A glutamine on an exposed helix lies at the heart of this binding site, where its amide can both give and accept hydrogen bonds and its stem offers a surface to rest against. It belongs to a tail assembly chaperone, and the binder facing it is a 124-residue nanobody. All structures and outcomes here come from a model's predictions, with no experimental check.

The target sequence: MEIELNINGEIKKFTRTKPLSLADTLLALELQLKQQKRAEKESETAKDLKDNLSDICEFLSKFFDNQFSLKEAYEGLDPKSIATVNRFVEQALGGEDENL

The starting nanobody: EVQLVESGGGVVQPGGSLRLSCAASGFTLSSIAMYWYRQAAGIERELIASIFPAGITIYVDSVKGRFTISRDNSENTMYLQMNSLRAEDTGLYYCAALLSPGEDDGTFLPKLYWGQGTLVTVSS

A model of the two together, with the target as the first chain:
């Protein structure tokens, strides 16, 4: 599993090589519980949007074994790459690991 | 199109049982978090049970030991088995799915998608 971040104007690639474990499942569960609670609201605020993005970046940093910080993820992640992070969350929750 | 259709609600006496079904289409429910909520008259919807792809289940205290959430991946259907029903369990029961909209729609964040609800009435 790989992700690219723009860090200080340079595109850097980070790789996760270890197999998925229950620790990853817990990490994804924690994210999903926050997202579910926030999604119960009738309307989103700017703070809700920022908090959701921050939670995704925190998951990503921890999922990649802290090779980069939450701040580096938040500032360096291409918005189109959020779909890739969502696939990591699905896989960590025990979803399809080959359904790219 | 994402659709969730609840069924199995009805009128039951206290101490009775019901099994609710939530048939899903437009996505594979086994790959995402799925939820049961209920709404009593005059109250906000409340989360009562969750099921996750790894088979992890979470319940609120008021239903723990009485309700069981499950799914059948071959039928793309989630269930709620409700036993030892009480008058306070009366309400509309909704299934919900936490789904990401996809990269092209400009919102990158998961949303709850809801069914229409099925009514459960517990009365003597």
């Amino acid at each position: 599993m790989e992700i690219e971040l723009n860090i200080n104007g340079e595109i850097k690639k980070f790789t996760r090589t270890k197999p998925l474990s229950l620790a990853d499942t817990l990490l994804a569960l924690e994210l999903q519980l926050k997202q579910q609670k926030r999604a119960e609201k009738e309307s989103e605020t700017a703070k809700d949007l920022k908090d959701n993005l921050s939670d995704i970046c925190e998951f990503l940093s921890k999922f990649f074994d802290n090779q980069f910080s939450l701040k580096e993820a938040y500032e360096g992640l291409d918005p189109k790459s959020i779909a890739t992070v969502n696939r990591f969350v699905e896989q960590a929750l025990g979803g399809e690991d080959e359904n790219l | 199109e994402v659709q969730l259709v609840e069924s199995g609600g009805g009128v039951v006496q206290p101490g009775g049982s019901l099994r609710l079904s939530c048939a899903a289409s437009g996505f594979t429910l086994s790959s995402i978090a799925m939820y049961w909520y209920r709404q009593a008259a005059g109250i906000e919807r409340e989360l009562i049970a969750s099921i996750f792809p790894a088979g992890i289940t979470i319940y609120v205290d008021s239903v723990k030991g009485r309700f069981t959430i499950s799914r059948d991946n071959s039928e793309n259907t989630m269930y709620l088995q409700m036993n030892s029903l009480r008058a306070e369990d009366t309400g509309l029961y909704y299934c919900a799915a936490l789904l990401s909209p996809g990269e092209d729609d400009g919102t990158f964040l998961p949303k709850l998608y809801w069914g229409q609800g099925t009514l459960v009435t517990v009365s003597s």

That glutamine is the target's Gln36. The nanobody surrounds it with Tyr35 from its CDR1 loop, Leu98 and Leu112 from CDR3, and the framework's Tyr37, which hydrogen bonds to both Gln36 and target Glu40. CDR2 lies against target Leu29, Leu93 and Gly94, while the long CDR3 reaches across to target Leu49, Asn52, Pro79, Ile82 and Asn86. Each mutant is made from, and compared with, the best design so far, called the parent sequence.

The first mutant, L98I in CDR3, scores below the parent sequence. Leu98 rests against target Gln32 and Gln36, and with isoleucine the nanobody cannot be placed reliably. The two side chains are the same size, so shape is the likely issue: isoleucine branches right beside the backbone.

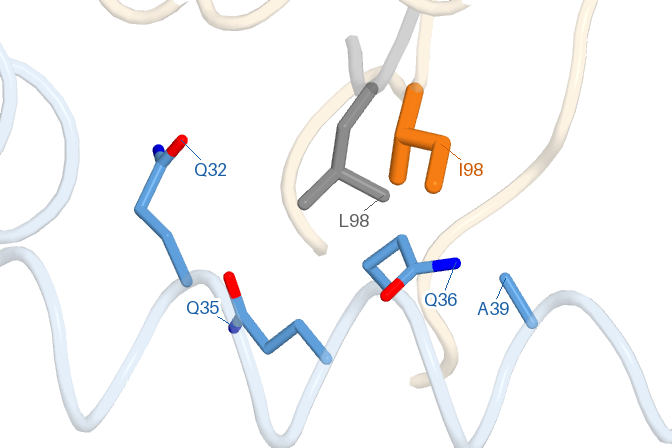
L98I, with the old side chain in gray, the new one in orange, and target Gln32, Gln35, Gln36 and Ala39 in blue. Only one of the repeated predictions is pictured each time, with dashes for its possible hydrogen bonds; the text counts only contacts that most of the models share.

With I32N in CDR1, predicted binding is essentially unchanged. Ile32 only grazes target Glu90, and asparagine finds no lasting partner, so this position seems to contribute little with either residue. The isoleucine stays.

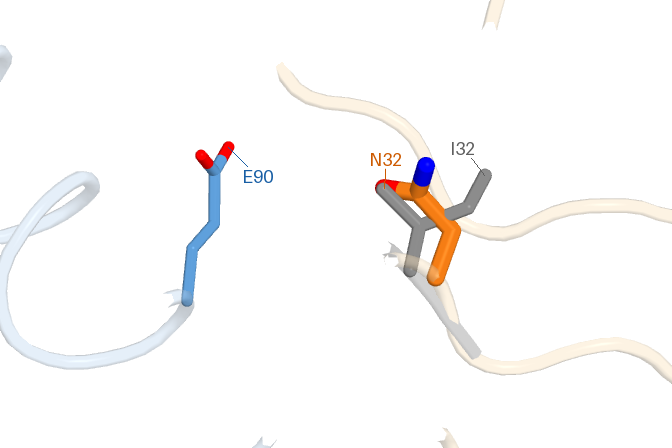
I32N beside target Glu90.

Y35T, also in CDR1, gives a far poorer predicted binder. The tyrosine lies against target Gln36, whereas the threonine mutant has no dependable binding pose. A short side chain probably cannot fill the space the ring leaves at the center of the interface.

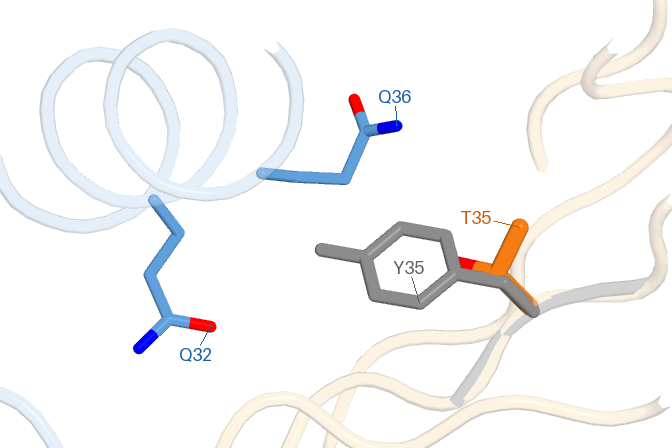
Y35T laid onto the parent's pose, with target Gln32 and Gln36.

P53N/F108W changes CDR2 and CDR3 together and scores about level with the parent sequence. Asn53 touches target Gly95, where proline touched Leu93 and Gly94. Trp108 keeps phenylalanine's contacts with target Pro79 and Ile82, and adds Leu53, Ile56, Leu77 and a backbone hydrogen bond to Asn52. The broader hydrophobic contact brings no net gain, though the replacements could be offsetting each other. Neither is kept.

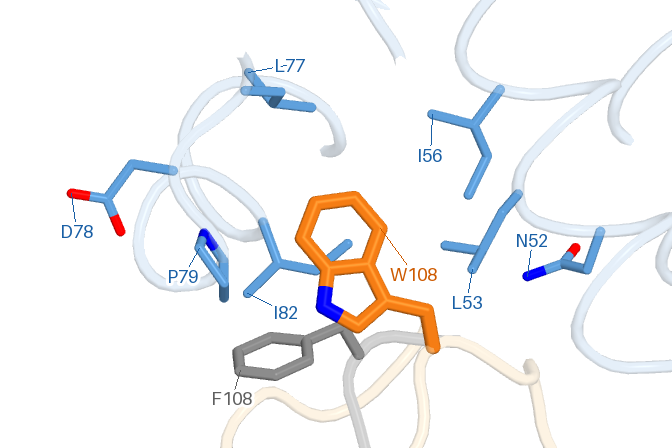
F108W among target Asn52, Leu53, Ile56, Leu77, Pro79 and Ile82.

A33S/F108L, in CDR1 and CDR3, leaves predicted binding about the same. Ser33 hydrogen bonds to target Gln32, which alanine hardly reached. Leu108 trades target Pro79 and Ile82 for Leu49 and a backbone hydrogen bond to Asn52. New hydrogen bonds often do no more than replace bonds to water, which may be the case here. The parent sequence stands.

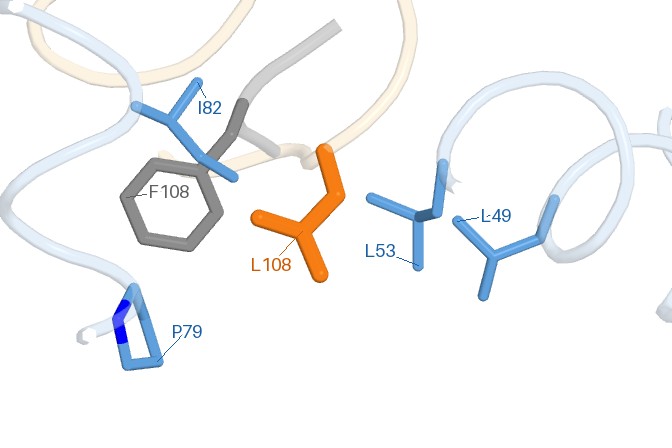
F108L with target Leu49, Leu53, Pro79 and Ile82.

The CDR3 pair F108W/L112K scores far below the parent sequence. Phe108 had contacted target Pro79 and Ile82, and Leu112 had lain along Gln36, Ala39 and Glu40, but now no reliable pose emerges. Since Trp108 was tolerated earlier, suspicion falls on the lysine, although it is not tested alone. Even near a glutamate, a charged side chain may be a poor substitute for a snug leucine.

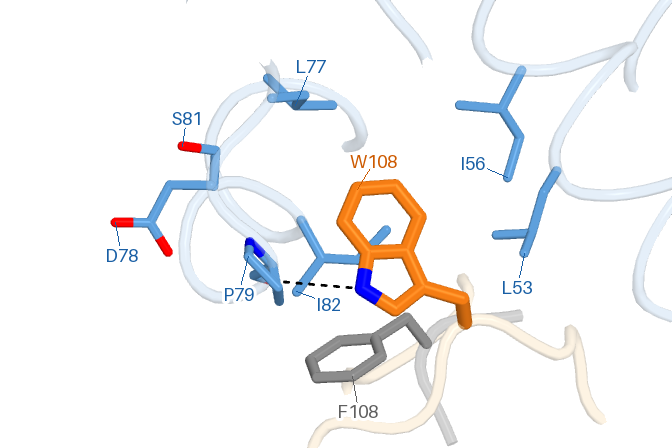
F108W with target Leu53, Ile56, Leu77, Pro79 and Ile82.

S100F in CDR3 makes no real difference to predicted binding. Serine hydrogen bonds to target Asn86, and phenylalanine leans on the same residue instead. The position apparently has room for a larger side chain, but the exchange is an even one and is not carried forward.

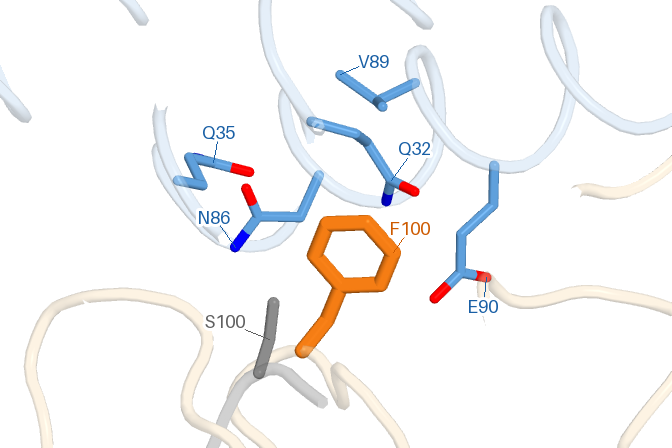
S100F near target Gln32, Gln35, Asn86, Val89 and Glu90.

With S100Q/K111R, both in CDR3, predicted binding is improved. Gln100 rests against target Asn86 in place of serine's hydrogen bond, and forms its own to Gln35. Lys111 only brushed target Ala39, whereas Arg111 makes a salt bridge with Glu44. Nearby, the nanobody's Leu109 gains contact with target Glu44 and Asp48. Glutamine's reach and arginine's broad charged tip both plausibly suit this polar surface, but their contributions cannot be separated. This mutant becomes the parent sequence.

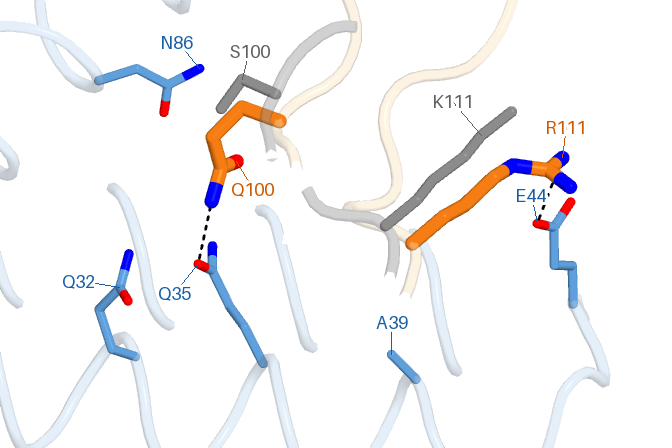
S100Q/K111R with target Gln32, Gln35, Ala39, Glu44 and Asn86.

Next comes P110Q in CDR3, and predicted binding is sharply reduced. Pro110 sits against target Gln35, and the glutamine mutant settles into no convincing pose. Proline restricts the backbone, so it may hold the loop in a shape that presents its neighbors Leu109, Arg111 and Leu112 to the target.

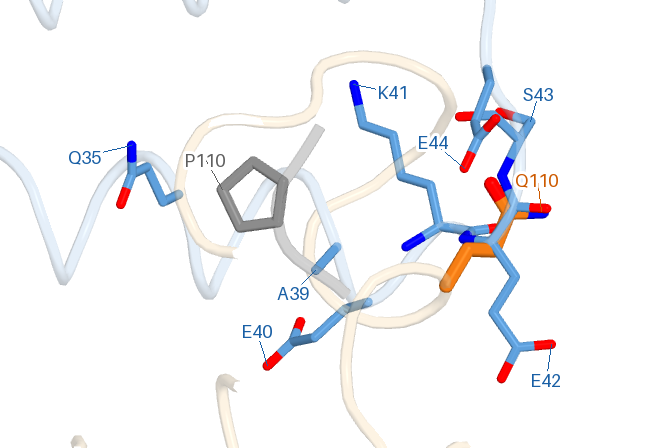
P110Q laid onto the parent's pose, with target Gln35 and the stretch from Ala39 to Glu44.

Y35W in CDR1 is a poorer predicted binder than the parent sequence. Tryptophan keeps tyrosine's contact with target Gln36 and also reaches Leu33, while the nanobody's Leu109 loses target Asp48. The contacts do not clearly explain the drop, though the bulkier ring may nudge the rest of the interface out of position.

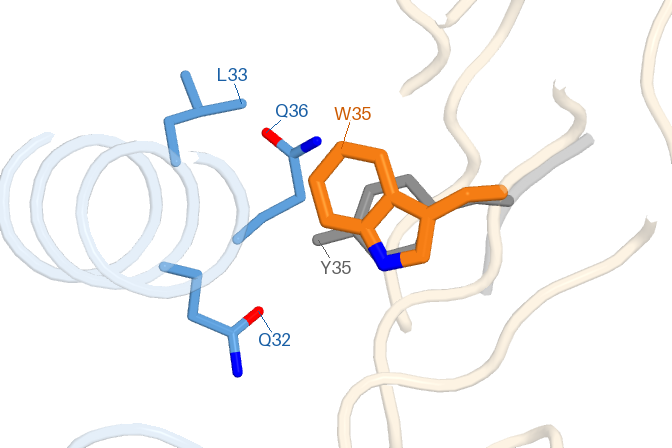
Y35W against target Gln32, Leu33 and Gln36.

The CDR2 replacement A54I reduces predicted binding. Ala54 touches target Gly94 and shares a backbone-to-backbone hydrogen bond with Leu93. Isoleucine contacts both residues but loses that bond, suggesting that a bulky, branched side chain fits awkwardly where the chains pass so close.

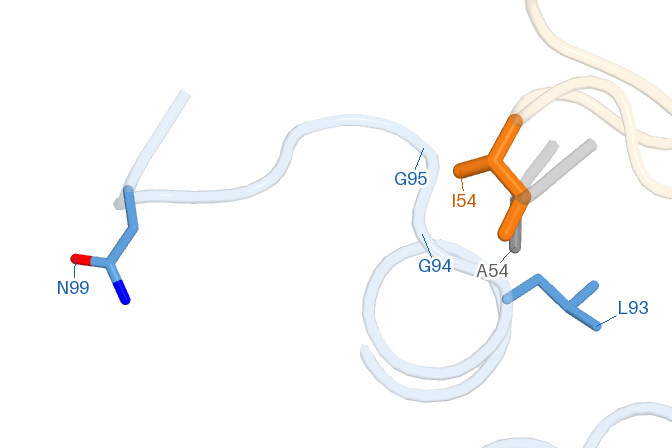
A54I beside target Leu93, Gly94, Gly95 and Asn99.

Y35T/R111H, spanning CDR1 and CDR3, scores far below the parent sequence. It removes both the ring on target Gln36 and the arginine paired with Glu44, and no trustworthy pose remains. Y35T was already very damaging alone, so this says little about histidine at 111.

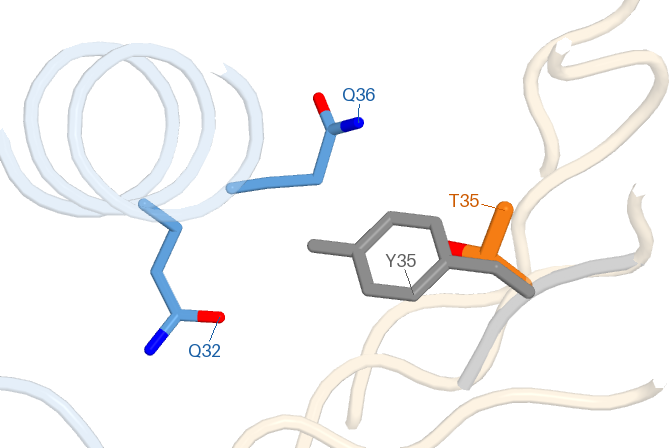
Y35T from the double mutant, laid onto the parent's pose with target Gln32 and Gln36.

For L98T in CDR3, predicted binding is greatly reduced. In the current parent sequence Leu98 lies against target Gln35 and Gln36, while threonine keeps no consistent contact. The nanobody's Gln100 also shifts its hydrogen bond from target Gln35 to Asn86. Threonine and isoleucine both branch next to the backbone, so the two results suggest that leucine's shape and reach matter here.

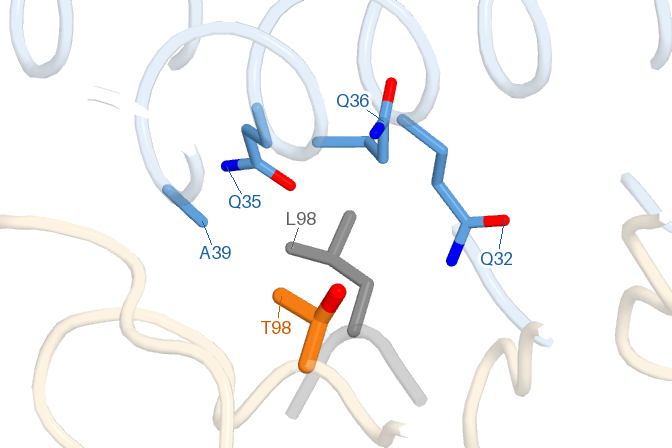
L98T with target Gln32, Gln35, Gln36 and Ala39.

A54G in CDR2 scores above the parent sequence. Glycine gives up alanine's backbone hydrogen bond to target Leu93 and only skims Leu93, Gly94 and Gly95. The gains appear elsewhere, as the nanobody's Pro53 meets target Glu90 and its Pro110 meets target Asn52. With glycine ahead of alanine and alanine ahead of isoleucine, small size or flexibility seems to matter more than that bond, perhaps by letting the loops settle. Gly54 joins the parent sequence.

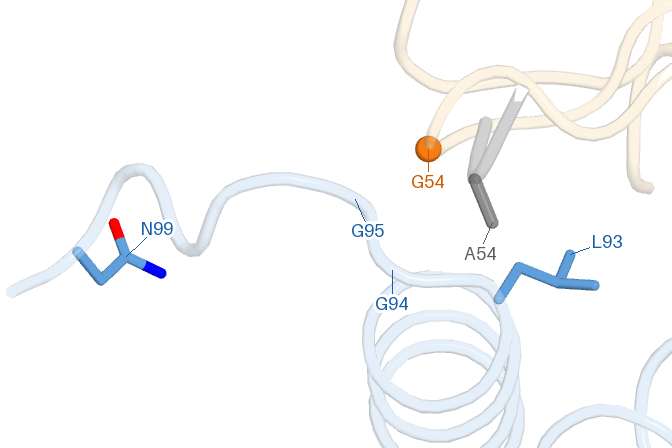
A54G beside target Leu93, Gly94, Gly95 and Asn99.

Y35N/P53W, in CDR1 and CDR2, is a much poorer predicted binder. Asn35 scarcely reaches target Gln36, on which tyrosine rested, and the nanobody's Tyr37 loses its hydrogen bond to that glutamine while its Ser50 gains one. Trp53 keeps target Glu90 but leaves Leu93 for Gly95 and Glu96. The result fits the earlier sensitivity of position 35, though either replacement could contribute.

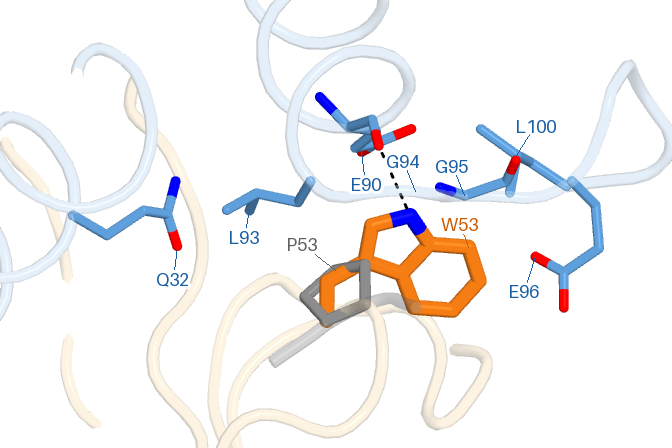
P53W with target Gln32, Glu90, Leu93, Gly94, Gly95 and Glu96.

P53S in CDR2 scores below the parent sequence. Proline contacts target Glu90 and Leu93, and serine retains only Leu93. The hydrogen bond from the nanobody's Gln100 to target Gln35 also disappears, as does the contact of its Leu109 with target Asn52. Proline's ring may help seat this version of the nanobody, although asparagine was tolerated earlier alongside Ala54 and Trp108.

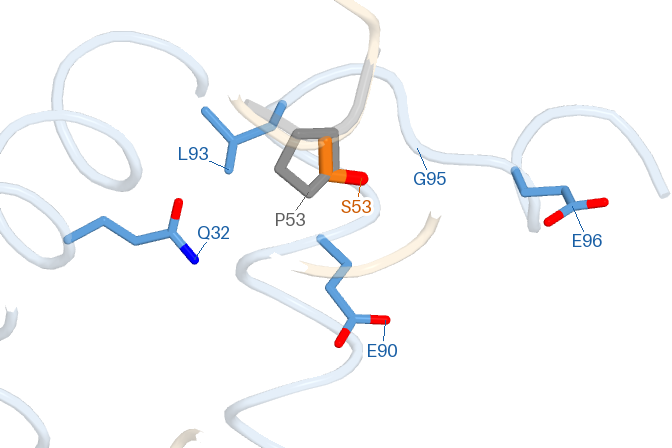
P53S with target Gln32, Glu90, Leu93, Gly95 and Glu96.

The best design is therefore A54G/S100Q/K111R. It scores far above the starting nanobody, and its interface is predicted with moderate confidence.

The final sequence: EVQLVESGGGVVQPGGSLRLSCAASGFTLSSIAMYWYRQAAGIERELIASIFPGGITIYVDSVKGRFTISRDNSENTMYLQMNSLRAEDTGLYYCAALLQPGEDDGTFLPRLYWGQGTLVTVSS

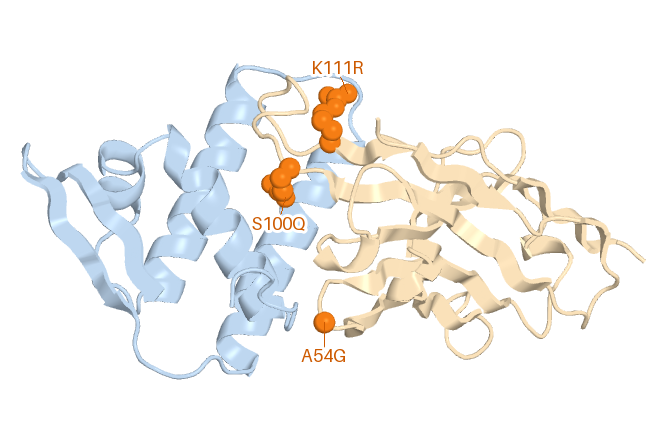
The final complex, with the target in pale blue, the nanobody in pale orange and the changes A54G/S100Q/K111R as orange spheres.

What the predictions favor for this target is, above all, a close fit along the helix carrying Gln32, Gln35, Gln36 and Glu40. On the nanobody, that means a tyrosine ring at 35, leucine at 98 and proline at 110, probably with an uncharged, hydrophobic leucine at 112. Tyr37 supplies hydrogen bonds to the same helix, though it is never varied. Around this core, the favored design pairs glutamine at 100, reaching target Gln35, with arginine at 111, meeting target Glu44. In CDR2 it has proline at 53 against target Glu90 and Leu93, followed by glycine at 54.

The predictions argue against shrinking or enlarging the nanobody's Tyr35, branching next to the backbone at 98, adding bulk at 54, placing serine at 53 or glutamine at 110, and probably introducing lysine at 112. Nanobody positions 32, 33 and 108 appear more forgiving, but the replacements tried there bring no predicted gain, even when they add contacts.